The target was the UPF0102 protein HMPREF9625_00433 from Lachnospiraceae: MQSNKAKNTHLLGEKYENMAVEYLEAMGYSILERNARFHHLETDIIARDGEYLCFIEVKGRKSGSLSSPYEAVSPKKIRFLRTMAEGYLVKQHLSLYDTLCRFDVLCILGEEIELIKNAF

The starting binder was a nanobody (VHH): EVQLLESGGGLVQPGGSLRLSCAASGFTSGTILMYWVRQAPGKGPEWVSTINVRNDRIYYADSVKGRFTISRDNSKNTLYLQMNSLRAEDTAVYYCAKLTLRGDGTASSYRGQGTLVTVSS

Here is the predicted structure of the unmutated complex.
Amino acid sequence: MQSNKAKNTHLLGEKYENMAVEYLEAMGYSILERNARFHHLETDIIARDGEYLCFIEVKGRKSGSLSSPYEAVSPKKIRFLRTMAEGYLVKQHLSLYDTLCRFDVLCILGEEIELIKNAF
Amino acid sequence: EVQLLESGGGLVQPGGSLRLSCAASGFTSGTILMYWVRQAPGKGPEWVSTINVRNDRIYYADSVKGRFTISRDNSKNTLYLQMNSLRAEDTAVYYCAKLTLRGDGTASSYRGQGTLVTVSS
């Protein structure tokens, strides 16, 4: 049971990541990293949208298990993502003061996709 | 089976205009975006413009804003790109593309064979 559950979770996550990349590229984003990590923190995708450096959280839900996109990003997660963004800028030798950063959410629900720019 | 066929490319002088067409055929259920990508000689692909076919919102790359106009004709299943005030840096092979989302959440991206646009004096 646990091995089947773990494999199914992995496959679902990879599918949603691939779908998000396809969607973002079709929307003009340039993908820089997938599954980026900084210490104990992780973001799904780092990409450029014009002049913005975007940190993108991808949310995939099975049909019938939908929760609100606004309810799915906790204040704790927001703090972690902001900390990760700062770490990424330092690692890439980018200015913390001059680099335009943005946090986006891509919600995938069956055949529906919603990209929420500047979600927090 | 989805087919995309671009046309309308050619040689044009700087400052000139050109209109690209993309005829889409085959089953298109689940299409959410139609878009143009271009690739200049020796360079990687560059996104140009996208239209969301569900709500008709339109997006442009900064390099083409104010000069290029994307549109579509639902009755003919055709995507267009009107290119005005052309510059040498617009020289590229232009590809029509679309993104289709299936019920199981998988995405498929389709691209045509491209049409060459050359801007030269």

The site combined a helical surface of the target, running from K15 to M27, with the adjoining G28 and a loop and strand carrying E111 to I113. Numbering is sequential along each chain and follows no antibody scheme. In the starting complex, binder residues L33, Y35, W47, T50 and Y59 gathered around target A26 and M27, while CDR3 covered target K15, M19, E22 and Y23 and reached the strand.

All structures and effects described here were computed from models of the interface, and none was measured. Each design was compared with the template, meaning the best design up to that point.

## Design 1: R54P

R54, in the binder's CDR2, formed a salt bridge with target E112. With proline in its place, predicted affinity was lower. No reliable pose emerged, but proline cannot pair with a carboxylate and may also have constrained the loop.

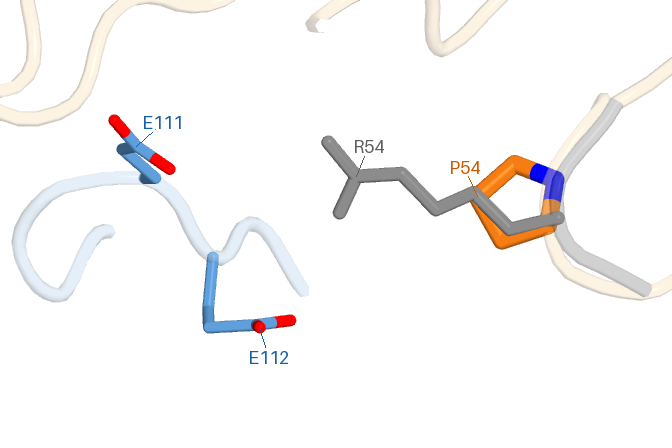
R54P laid onto the template's pose near target E111 and E112, with the old side chain in gray, the new one in orange and target residues in blue. Each close-up shows one of several predicted models, with close polar atoms joined by dashes; the text follows the consensus of the predictions, so the two can differ.

## Design 2: T50Y

This CDR2 mutation replaced a threonine that hydrogen-bonded to the backbone of target A26. The modelled interaction got weaker, and the binder's placement became uncertain. Tyrosine also has a hydroxyl, but probably holds it too far out to make the same bond.

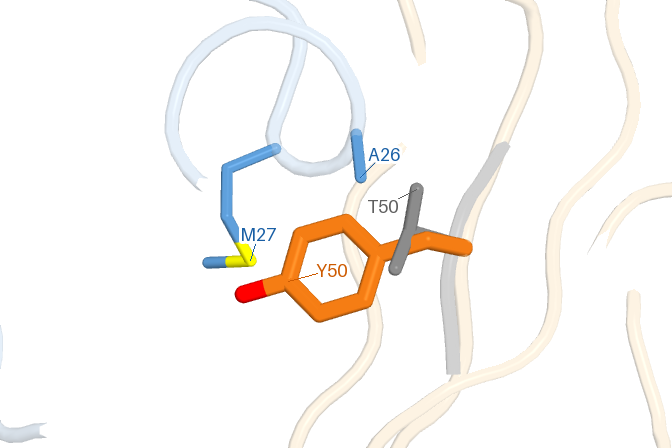
T50Y laid onto the template's pose, with target A26 and M27.

## Design 3: A107W

A107, in CDR3, rested against target M19 and E22. Tryptophan left predicted binding essentially unchanged, and the template was kept. W107 lay against target M19, Y23 and I113, but binder I32 lost its contact with Y23, and binder L101 those with M19 and I113. The indole appeared to take over surface that its neighbors had already covered, for no net gain.

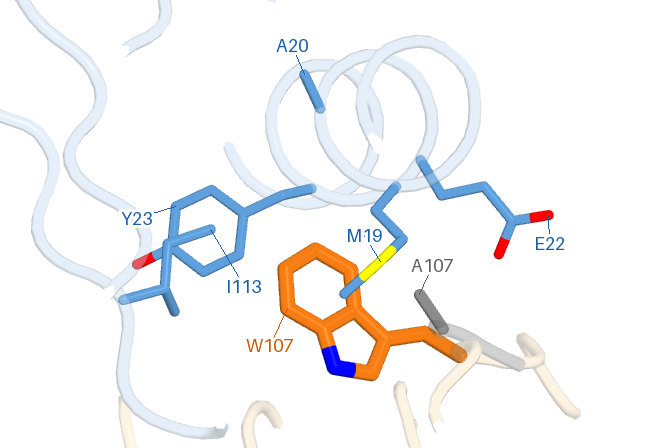
A107W among target M19, A20, E22, Y23 and I113.

## Design 4: L101D

L101, in CDR3, spanned target M19 on the helix and the segment from E111 to I113. Aspartate reduced predicted binding and gave no dependable pose. It presumably sacrificed hydrophobic packing while bringing a negative charge close to target E111 and E112.

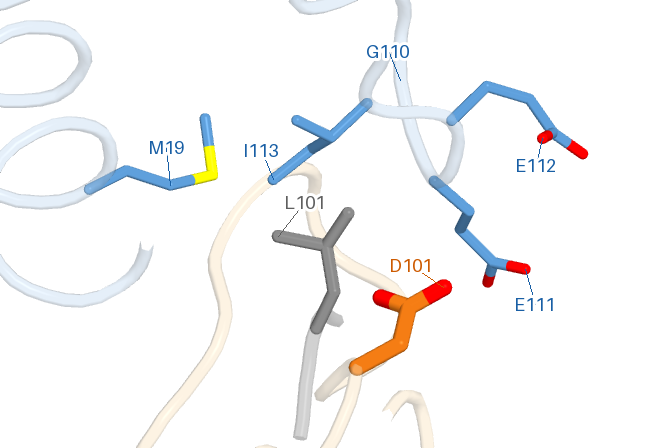
L101D laid onto the template's pose, with target M19 and G110 to I113.

## Design 5: G105F

G105, in CDR3, only grazed target K15 and M19. Predicted affinity was higher with phenylalanine, and this design became the template. The ring reached target Y16 and R61, beyond the original footprint. Aromatic rings pack well against both tyrosine and arginine, and this one probably helped by adding surface without displacing other binder residues.

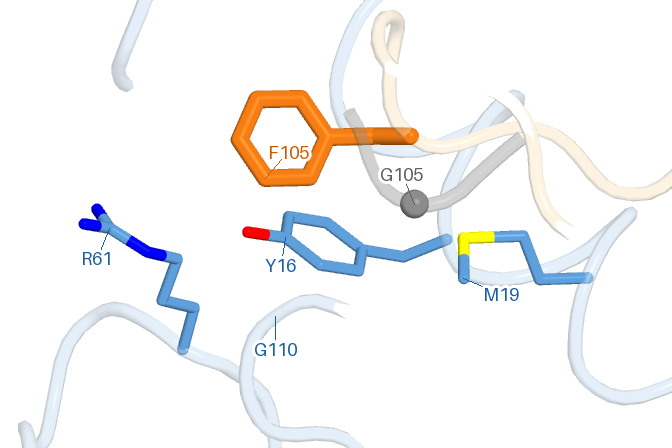
G105F with target Y16, M19, R61 and G110.

## Design 6: L33F

In the new template, L33 of CDR1 sat against target Y23 and M27. Phenylalanine made the modelled interaction much weaker, with no convincing pose. Both side chains are hydrophobic, so the likely difficulty was fitting a larger, rigid ring into a space that suited leucine.

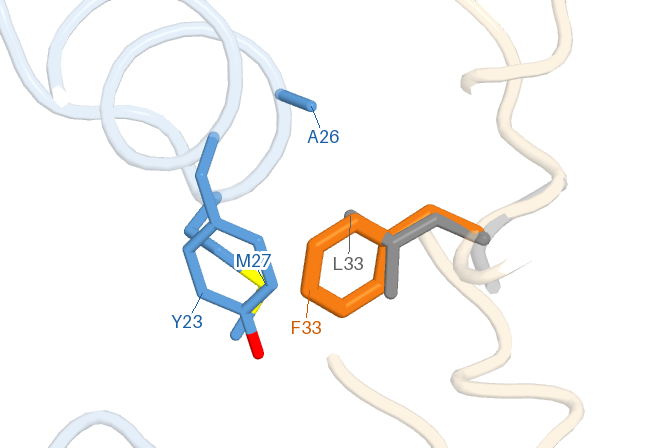
L33F laid onto the template's pose, with target Y23, A26 and M27.

## Design 7: G30S

G30, in CDR1, made no consistent contact with the target. On mutation to serine, predicted binding was sharply reduced and the pose was uncertain. The contacts did not explain this, although the loop may have needed a backbone conformation that glycine adopts most easily.

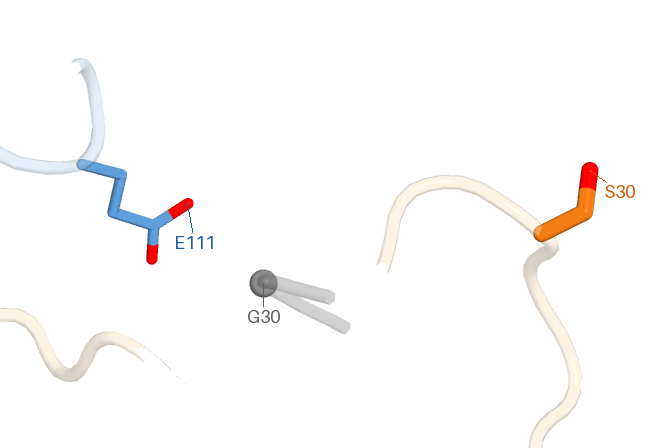
G30S laid onto the template's pose, with target E111.

## Design 8: G30Y

The same glycine, with no regular partner on the target, was next changed to tyrosine. Predicted affinity was lower, and the binder could not be placed reliably. The loss was smaller than with serine, which suggested that removing glycine mattered more than the size of its replacement.

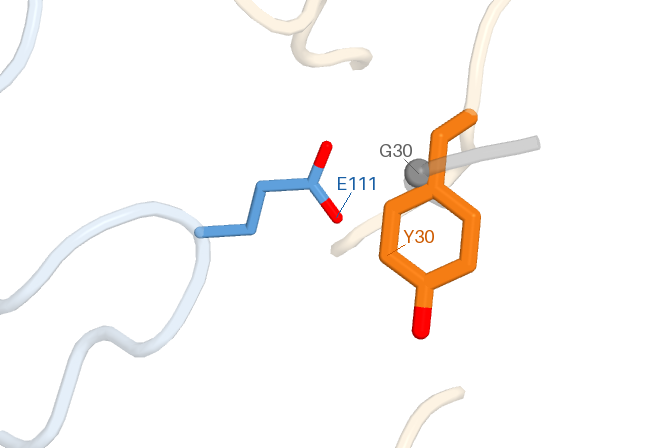
G30Y with target E111.

## Design 9: S109Y

S109, in CDR3, was in marginal contact with target E22. Tyrosine gave a far lower predicted affinity. There was no trustworthy pose to inspect, but the ring may have been too bulky for this position beside the helix.

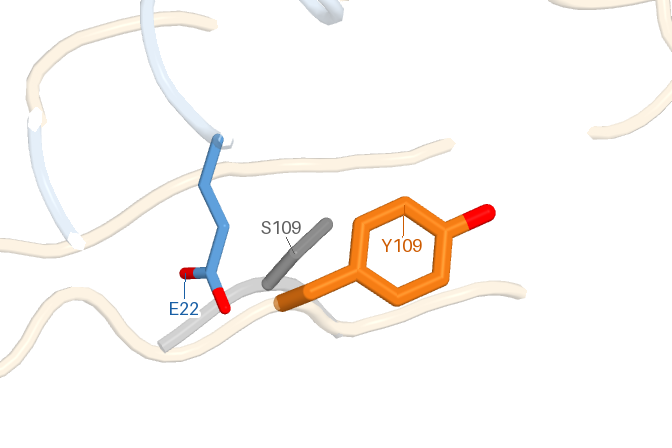
S109Y with target E22.

## Design 10: S108R

The neighboring CDR3 residue, S108, had no sustained contact with the target. Arginine weakened the modelled interaction and left the complex poorly defined. The contacts offered no explanation, and a positive charge in the vicinity of target E22 brought no evident benefit.

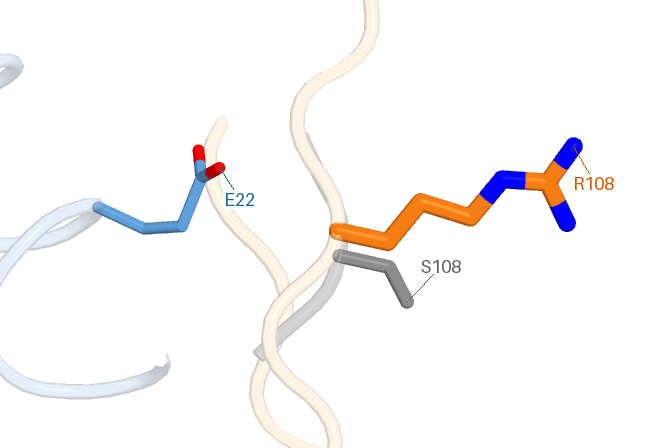
S108R with target E22.

## Design 11: A107I

Binder A107, still lying against target M19 and E22, was changed to isoleucine. Predicted binding was greatly reduced, and no clear pose was found. Tryptophan had been tolerated here, albeit on the earlier template, so size alone was an unlikely cause. Branching at the β-carbon may have crowded the helix or distorted CDR3.

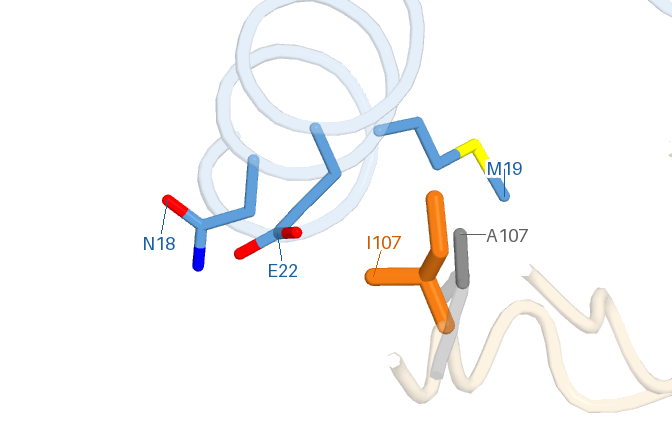
A107I with target N18, M19 and E22.

## Design 12: L99I

L99, in CDR3, was in contact with target E22 and Y23. With its isomer isoleucine, the modelled interaction got much weaker and the pose became unreliable. Volume and hydrophobicity hardly differed, which pointed to shape: moving the branch next to the backbone probably spoiled the fit.

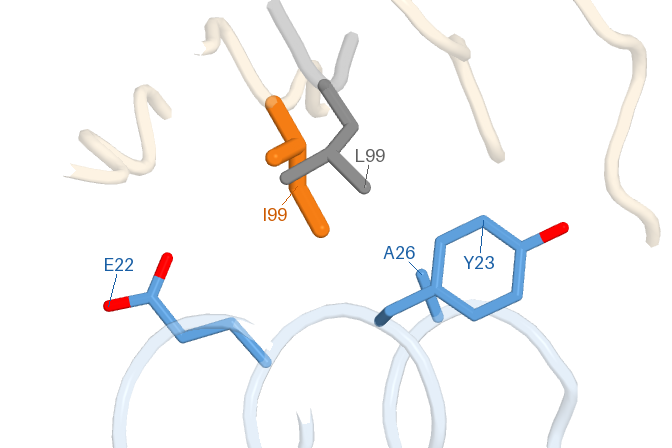
L99I with target E22, Y23 and A26.

## Design 13: A107I and S109H

These paired CDR3 mutations replaced A107, which touched target M19 and E22, and S109, which only brushed E22. Predicted affinity was far lower, with no well-defined complex. A107I had caused a large loss alone and could account for this one. Histidine did not rescue it, but its own effect was not isolated.

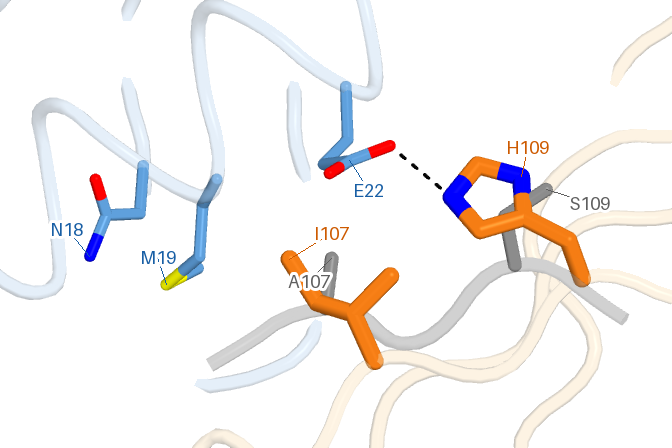
A107I and S109H with target N18, M19 and E22.

## Design 14: D56G

D56, in CDR2, had no persistent contact with the target. Glycine improved predicted binding, and D56G joined G105F in the template. G56 made no lasting contact either, although binder F105 now touched target K15. The benefit was probably indirect, perhaps from a more relaxed CDR2 turn or the removal of a negative charge.

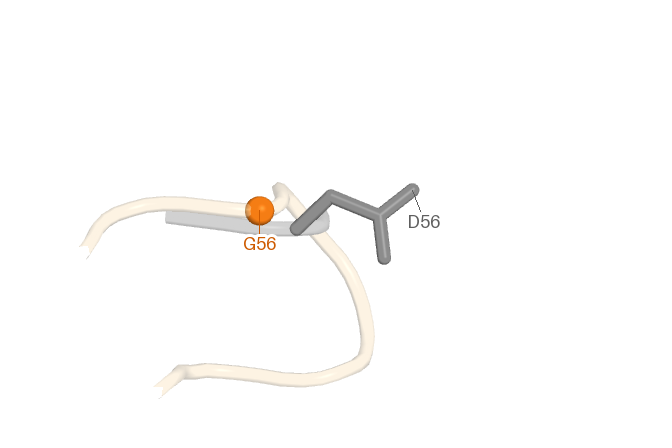
D56G, with no target residue near enough to be drawn.

## Design 15: N52D

N52, also in CDR2, made glancing contact with target Y23. The modelled interaction got stronger with aspartate, and the mutation was carried forward. D52 touched Y23 just as lightly, but binder R54 gained a hydrogen bond to the backbone of target I113. The new carboxylate may have helped orient that arginine.

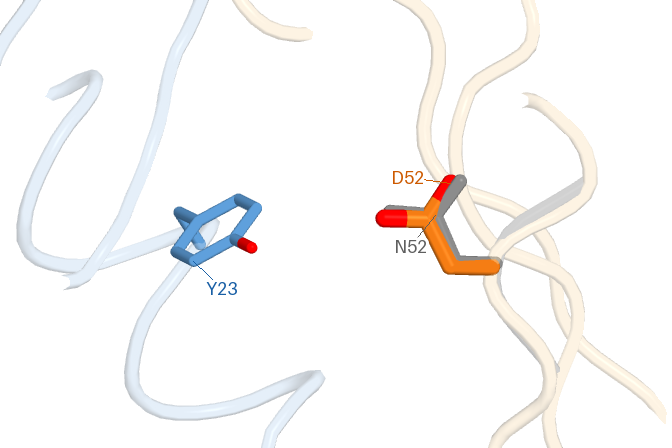
N52D with target Y23.

## Design 16: L99Y and F105P

Two CDR3 residues changed together: L99, which lay against target E22 and Y23, and F105, which by now contacted target L12, Y16, M19, R61 and K62. Predicted affinity was higher, and both mutations entered the template.

Y99 kept the leucine's contacts and added a hydrogen bond to the backbone of target M19, whereas P105 only skimmed target K15 and M19. Binder S109 gained a hydrogen bond to target E22, while binder I32 and A107 lost contact with target Y23 and E22, respectively. The new bonds, and perhaps a loop stiffened by proline, may have outweighed the lost packing. Neither mutation was tried alone, so neither could be given the credit.

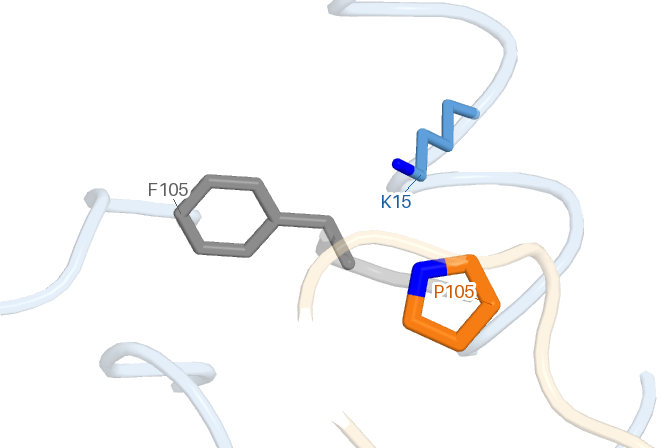
F105P near target K15, with the previous binder laid onto the new pose.

## The resulting complex

Design 16 was the best overall, with a far higher predicted affinity than the start and a confidently modelled interface. It differed from the starting nanobody by N52D, D56G, L99Y and G105P.

Its sequence was: EVQLLESGGGLVQPGGSLRLSCAASGFTSGTILMYWVRQAPGKGPEWVSTIDVRNGRIYYADSVKGRFTISRDNSKNTLYLQMNSLRAEDTAVYYCAKYTLRGDPTASSYRGQGTLVTVSS

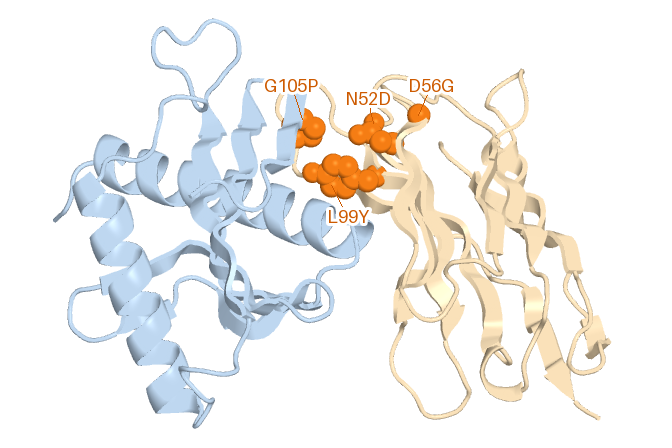
The whole final complex, with the target in pale blue, the binder in pale orange and the side chains that differ from the start as orange spheres.

## What the target asked of a binder

The predictions favored closely fitted hydrophobic packing, secured by hydrogen bonds to the target's backbone. Around target A26 and M27, binder L33, Y35, W47 and Y59 supplied the packing, while W47 and the compact T50 bonded to the backbone of A26. Toward the strand, binder I32 met target I113, the nonpolar L101 bridged target M19 and I113, and R54 provided a long hydrogen-bond donor. Along the helix, the preferred binder combination was Y99 with P105, alongside the small A107 and an S109 able to bond to target E22. Residues making little or no contact also counted, with glycine preferred at binder positions 30 and 56 and aspartate at 52.

The predictions disfavored aromatic rings at binder positions 33, 50 and 109, β-branched isoleucine at 99 and 107, aspartate at 101, proline at 54, arginine at 108 and either replacement of G30. A larger side chain appeared useful only where it added a new interaction, such as reaching uncovered surface or a backbone group of the target.